# Changing a minibinder against a Variovorax monooxygenase

The target is antibiotic biosynthesis monooxygenase from unclassified Variovorax.

Target sequence: MTKRNTEKILRTYGFWILSSLRDECREFLEATTLKELIGSPGNLRSVALFRDQEDGTVEVVIMALWDSMDSVKAFLGKQDLRKPRIDPTIDAKLFDREPYVRQYSLSDPDALALIPPSWR

Starting binder: SDEAVEEFADLMVDLAENGVPPEEAKRRLSEKFNKIAEGYNFKQAVDFSLAVVNKFRAYVEEVGTENAEIVFEQLKKVVREYMKRQEEQ

In silico complex, binder last:
């Protein structure tokens, strides 16, 4: 069986910040992390998700969709595939974080084509 | 200040090394946190909170013990409760 090198890969990394840092975090991610991801060869989409929590924190999830595992490896180079690539500036402002990146292979790589463009 | 962060970190390491139970760890951390943060404005409280959290996270990652994880969970509760009170004022 050949490797699924055309299989799309979704990578997610979650962390938490104090609520007062929400706008600063969003601006930083948009200007640096998301720009780098979106500009990388094979990155199909990247977004930061924010969920306000009742405990004074905001959960942030960075989602990056890649066209192949080859593109992921090219982006990370020699870095451990399981560990997030975190700018030290943002790392110092995290209240909590997941220890590892979560990685998923899409079961149907064409399923995303069914999502209306206005929802994407 | 760096001195206050180090003083608090020393307490956290001590609690972890002695296996202090969660409830007592939280009590001692809360007492020390409130004492150090007395008179802090909001920005100072945020900066101090992040400094102690990051310093202890590095310790937990280095030693990897269950006791260190327990103390870290109590620290996060103490910080959340403190910052919520500051926002309500």

All structures and binding effects described here are computed predictions, not measurements.

## Design 1: E61L

Each design modifies the template, the best binder so far, which is initially the starting sequence. Binder E61, in helix 3, forms a salt bridge with target R97. What happens when leucine replaces it?

Result: The change is predicted to be damaging. No reliable binding pose emerges, and since leucine cannot pair with a charge, the missing salt bridge may contribute.

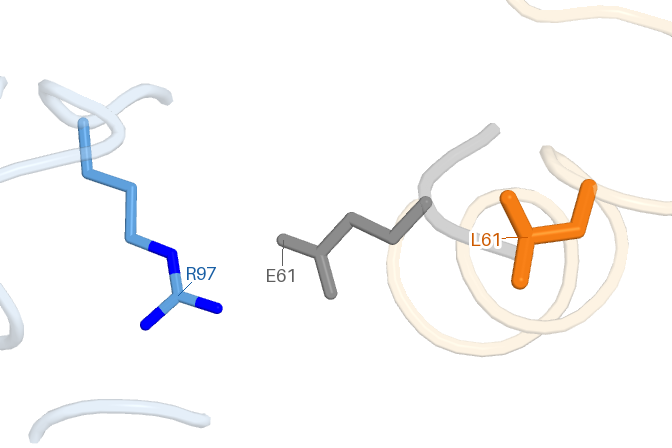
E61L overlaid on the template's pose near target R97, with the old side chain gray, the new one orange and the target blue. Only one of the repeated predictions is pictured each time, with dashes for its possible hydrogen bonds; the text goes by what most predictions agree on, which may be fewer bonds.

## Design 2: E61V

How does the smaller, branched valine fare in place of the same glutamate, the partner of target R97?

Result: Valine is predicted to be tolerated, and without a gain the template stays. V61 makes no lasting target contact, so the salt bridge appears dispensable, and its loss alone cannot explain the leucine result.

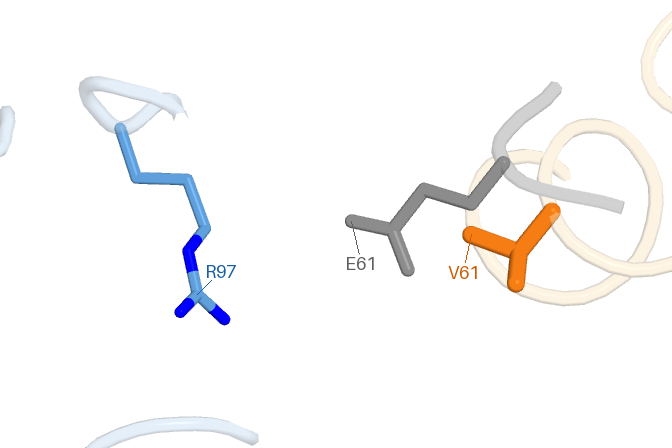
E61V beside target R97.

## Design 3: V46W

Binder V46, in helix 3, only grazes target L18 and S20. What does tryptophan do here?

Result: This change is predicted to be damaging. The binder cannot be placed with confidence, possibly because the rigid double ring needs more room than the site offers.

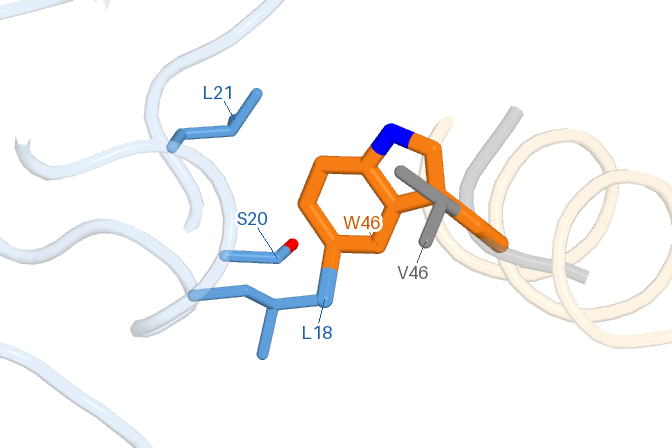
V46W with target L18, S20 and L21.

## Design 4: E87L

In helix 4, binder E87 brushes against target S19 and S20. Does exchanging it for nonpolar leucine matter?

Result: The exchange is predicted to be tolerated and is not kept. L87 rests against target G56, but a glycine probably offers little surface to bury.

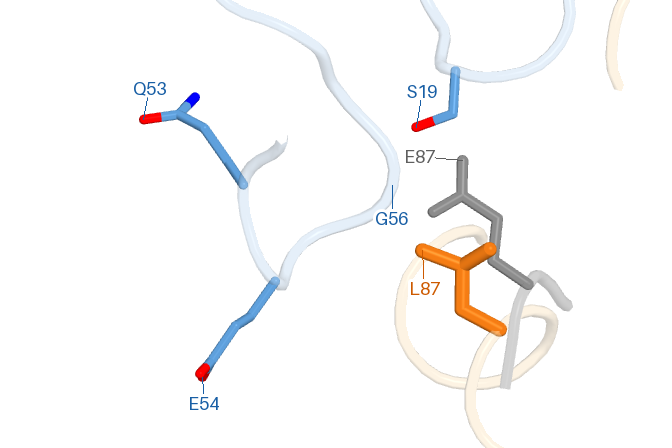
E87L with target S19, Q53, E54 and G56, the template overlaid on the new pose.

## Design 5: V53W

Binder V53, in helix 3, sits against the ring of target F95. What follows if it becomes aromatic too?

Result: Tryptophan is predicted to be damaging, and the pose becomes uncertain. Valine may already fill the space beside F95, leaving no room for a large ring.

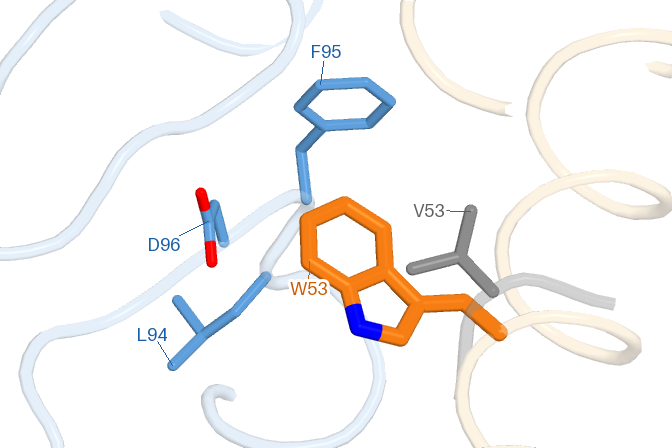
V53W overlaid on the template's pose, with target L94, F95 and D96.

## Design 6: V53M/K76Y

Binder V53 and K76 both touch target F95, and K76, in helix 4, also lies against target D96 and forms a salt bridge with it. How do methionine and tyrosine compare?

Result: Together they are predicted to be damaging, with no dependable model of the complex. Crowding around F95 or loss of the charge pair could be responsible, but neither change is tested alone.

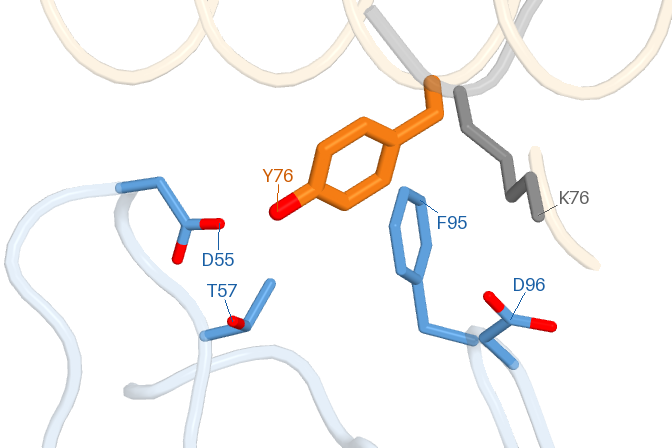
K76Y overlaid on the template's pose, with target D55, T57, F95 and D96.

## Design 7: E87I

Binder E87, in faint contact with target S19 and S20, now becomes isoleucine. What is the effect?

Result: The prediction is neutral, so E87 stays. Like leucine, I87 meets target G56. Binder R80 gains a hydrogen bond to target T57 and binder K84 reaches target D55, while the salt bridge from binder E61 to target R97 disappears. These shifts may offset one another.

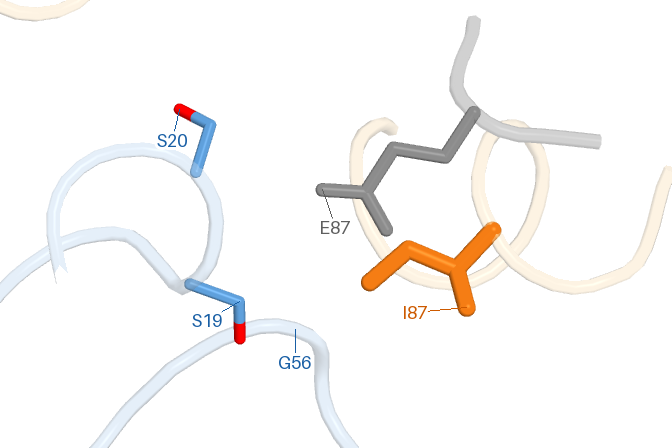
E87I with target S19, S20 and G56.

## Design 8: R57V

Binder R57, in helix 3, hydrogen-bonds to the backbone of target F95 but lies near another positive charge, target R97. How does uncharged valine fare?

Result: Valine is predicted to be damaging, and no trustworthy pose is found. Its side chain cannot make the hydrogen bond, which probably matters more than any relief from repulsion.

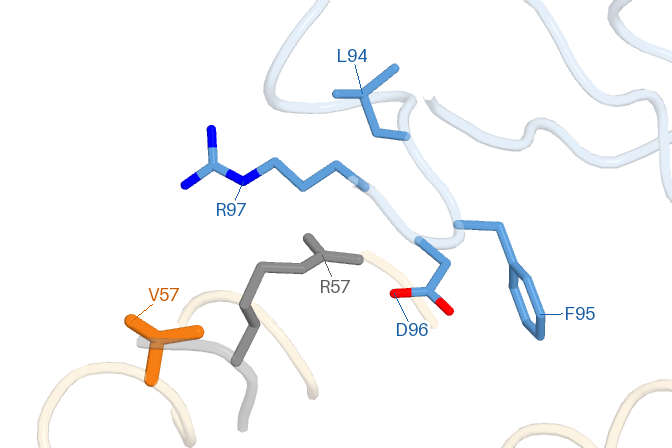
R57V overlaid on the template's pose, with target L94, F95, D96 and R97.

## Design 9: V46L

Binder V46 lies just within reach of target L18 and S20. What does leucine, one carbon larger, bring?

Result: Leucine is predicted to be tolerated and is not adopted. L46 contacts target L21 and binder E87 hydrogen-bonds to the backbone of target S20, but binder L50 leaves target L18. The site seems to accept modest growth, though not tryptophan's bulk.

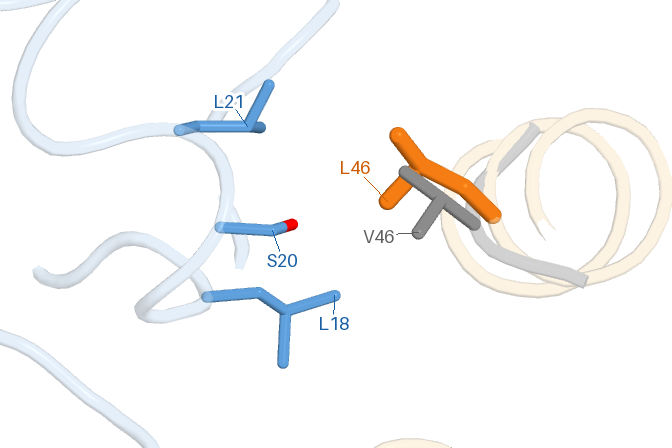
V46L with target L18, S20 and L21.

## Design 10: S49T

Binder S49, in helix 3, has no persistent contact with the target. What happens when threonine adds a methyl group?

Result: The change is predicted to be advantageous, and this design becomes the template. T49 nestles against target L18 and F95, although binder L50 loses its contact with L18. The methyl group probably fills a small gap between the two hydrophobic target side chains.

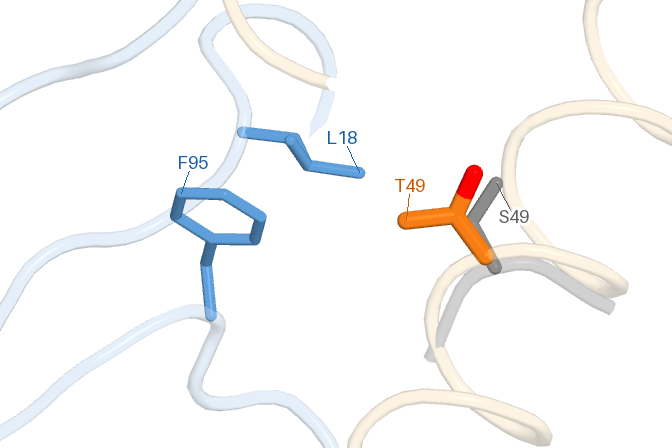
S49T with target L18 and F95.

## Design 11: T49L

Binder T49 now touches target L18 and F95. How does the larger, more hydrophobic leucine compare?

Result: It is predicted to be damaging. L49 holds no stable target contact, and target L18 regains binder L50 but loses binder V46, which lies against it in the template. Fit appears to count for more here than hydrophobicity.

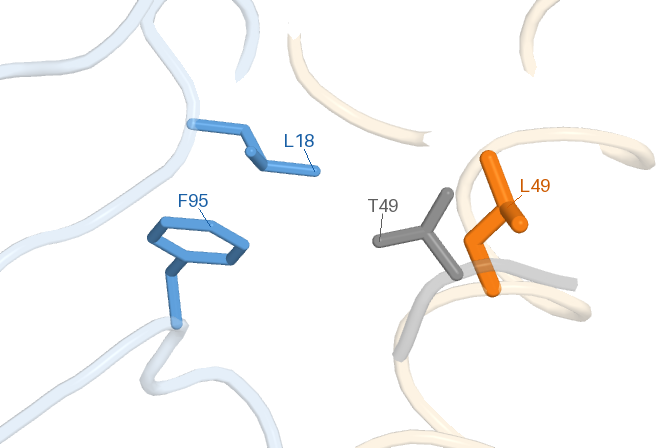
T49L with target L18 and F95.

## Design 12: V79A

Binder V79, in helix 4, leans on target F95. What comes of trimming it to alanine?

Result: The trim is predicted to be severely damaging, leaving the binder's placement unresolved. Removing two methyl groups likely opens a cavity in the packing around F95.

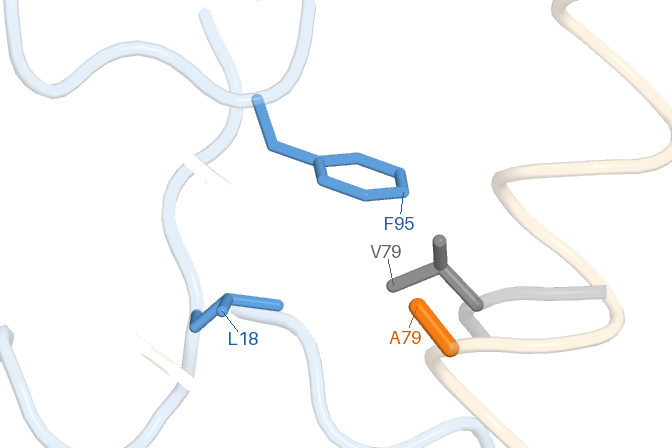
V79A with target L18 and F95.

## Design 13: R57K

In this template, binder R57 hydrogen-bonds to the backbones of target L94 and F95, still near target R97. What is the effect of lysine, which keeps the charge?

Result: Lysine is predicted to be highly damaging, and no convincing pose remains. Taken with R57V, this suggests that the site depends on arginine's reach and its forked guanidinium group, which can donate hydrogen bonds to neighboring backbone carbonyls.

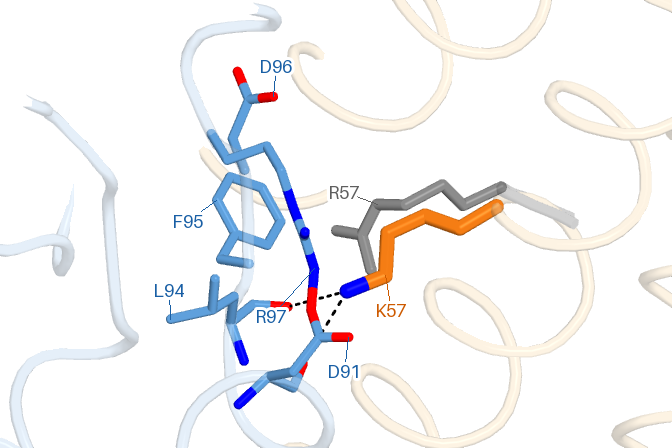
R57K with target D91, L94, F95, D96 and R97.

## Design 14: V79A/M83Q

In helix 4, binder V79 contacts target F95, while M83 lies against target L18 and G56. What do alanine and polar glutamine do together?

Result: The pair is predicted to be severely damaging, with no well-defined binding mode. V79A alone already carries a large penalty, so the effect of M83Q remains unknown.

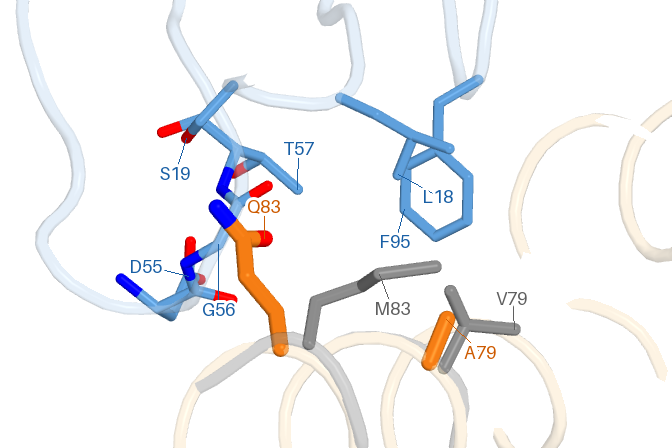
V79A/M83Q overlaid on the template's pose, with target L18, S19, D55, G56, T57 and F95.

## Design 15: T49S/R85E

Binder T49, which touches target L18 and F95, returns to serine, while R85, in helix 4 and without a regular target partner, reverses its charge. How does this design fare?

Result: The combination is predicted to be damaging. S49 only skims target L18, binder V46 loses its hold on L18, and E85 finds no partner. Design 10 points to the lost methyl group as the likely cause, though R85E may contribute.

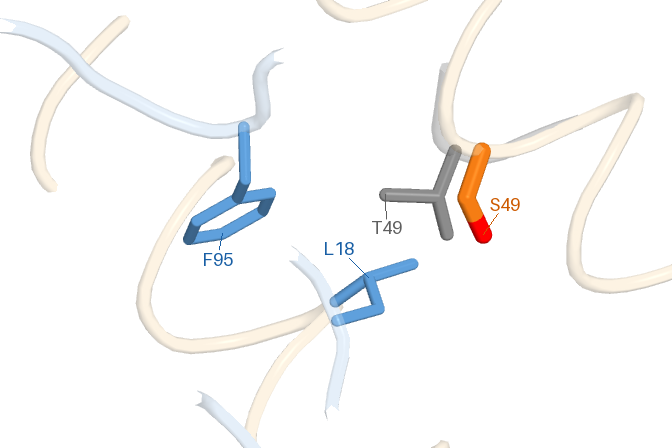
T49S with target L18 and F95.

## Design 16: A37M

Binder A37, in helix 2, makes no sustained contact with the target. Does methionine there make a difference?

Result: Methionine is predicted to be advantageous and joins S49T in the template. M37 does not engage the target either, so contacts do not explain the gain. Better packing within the binder is one possibility.

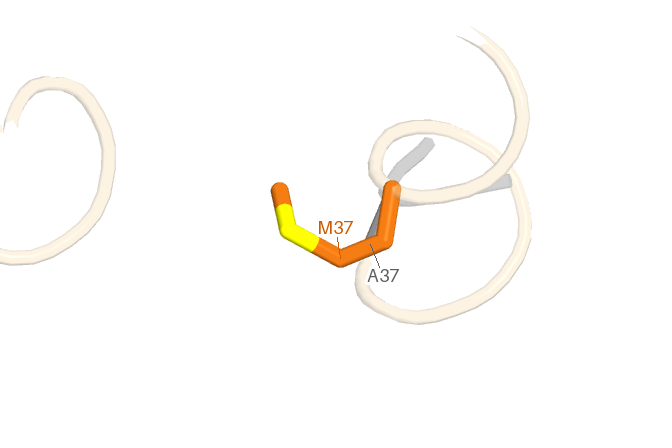
A37M, with no target residue close enough to be drawn.

## Design 17: A4L/F42N

Binder A4, in helix 1, has no consistent target contact, whereas F42, in helix 3, rests on target S20. What happens with leucine and asparagine in their places?

Result: Together the changes are predicted to be advantageous, and both enter the template. L4 stays off the interface and N42 only grazes S20, so no new contact accounts for the gain. Leucine might stabilize the fold, or asparagine might suit a polar edge, but neither can be credited separately.

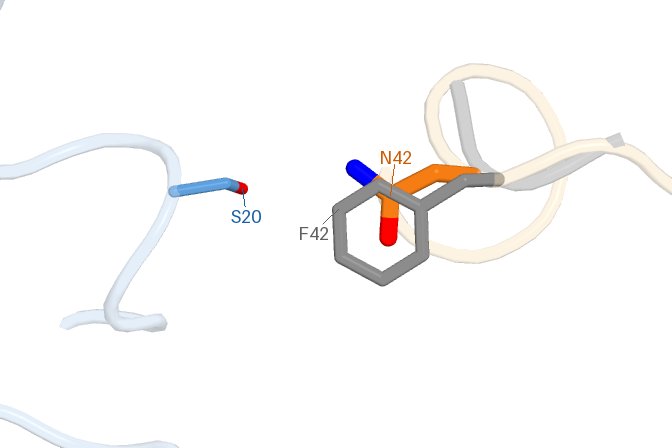
F42N beside target S20.

## Design 18: E38K/E87Q

Binder E38, in helix 2, lacks a stable target contact, while E87 hydrogen-bonds to target S19 in this template. What follows from reversing the first charge and neutralizing the second?

Result: The pair is predicted to be tolerated, leaving the template unchanged. K38 remains unengaged, Q87 hydrogen-bonds to the backbone of target G56, and binder R80 gains a hydrogen bond to target T57. The new polar contacts seem to be worth about as much as the old.

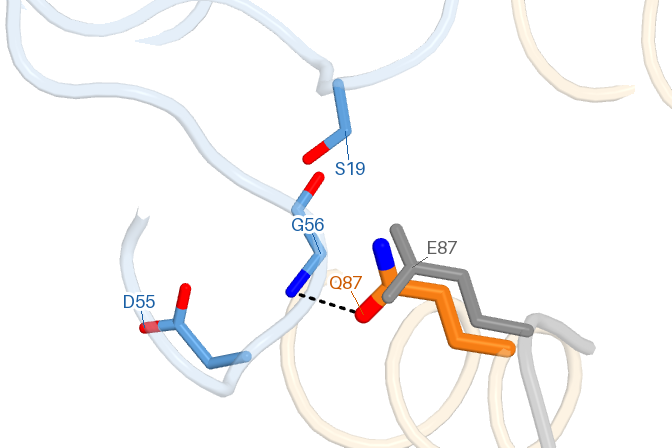
E87Q with target S19, D55 and G56.

## The final design: A4L/A37M/F42N/S49T

Design 17 is the best overall, and its accumulated changes are predicted to be strongly advantageous relative to the start, with a confidently modelled interface.

Final sequence: SDELVEEFADLMVDLAENGVPPEEAKRRLSEKFNKIMEGYNNKQAVDFTLAVVNKFRAYVEEVGTENAEIVFEQLKKVVREYMKRQEEQ

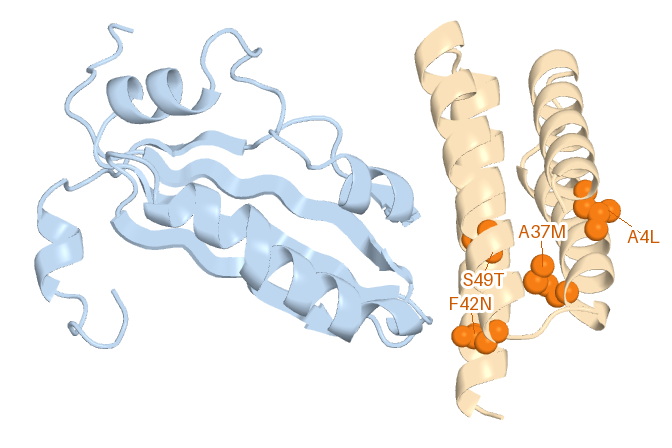
The final complex, with the target pale blue, the binder pale orange and the side chains that differ from the start as orange spheres.

## What this target wants from a binder

The predictions favor a close fit of binder helices 3 and 4 around target L18 and F95. Compact, branched side chains suit this patch: binder T49 touches both residues, V53 and V79 meet F95, and V46 meets L18 and target L21. Leucine also serves at position 46. Binder M83 covers target L18 and G56, and binder L50 lies against target K93, though neither is changed alone.

Among the polar contacts, the predictions favor arginine at binder position 57, bonding to the backbone of target L94 and F95. The final model also keeps salt bridges from binder K76 and R80 to target D96 and D55, respectively, and a hydrogen bond from binder N54 to the backbone of target A92, whose separate values are untested. Binder position 87 accepts varied side chains, and position 61 accepts valine but not leucine. M37 and the L4/N42 pair are favored for reasons the contacts do not reveal.

The predictions argue against tryptophan at binder position 46 or 53, serine or leucine at 49, alanine at 79, and valine or even lysine at 57.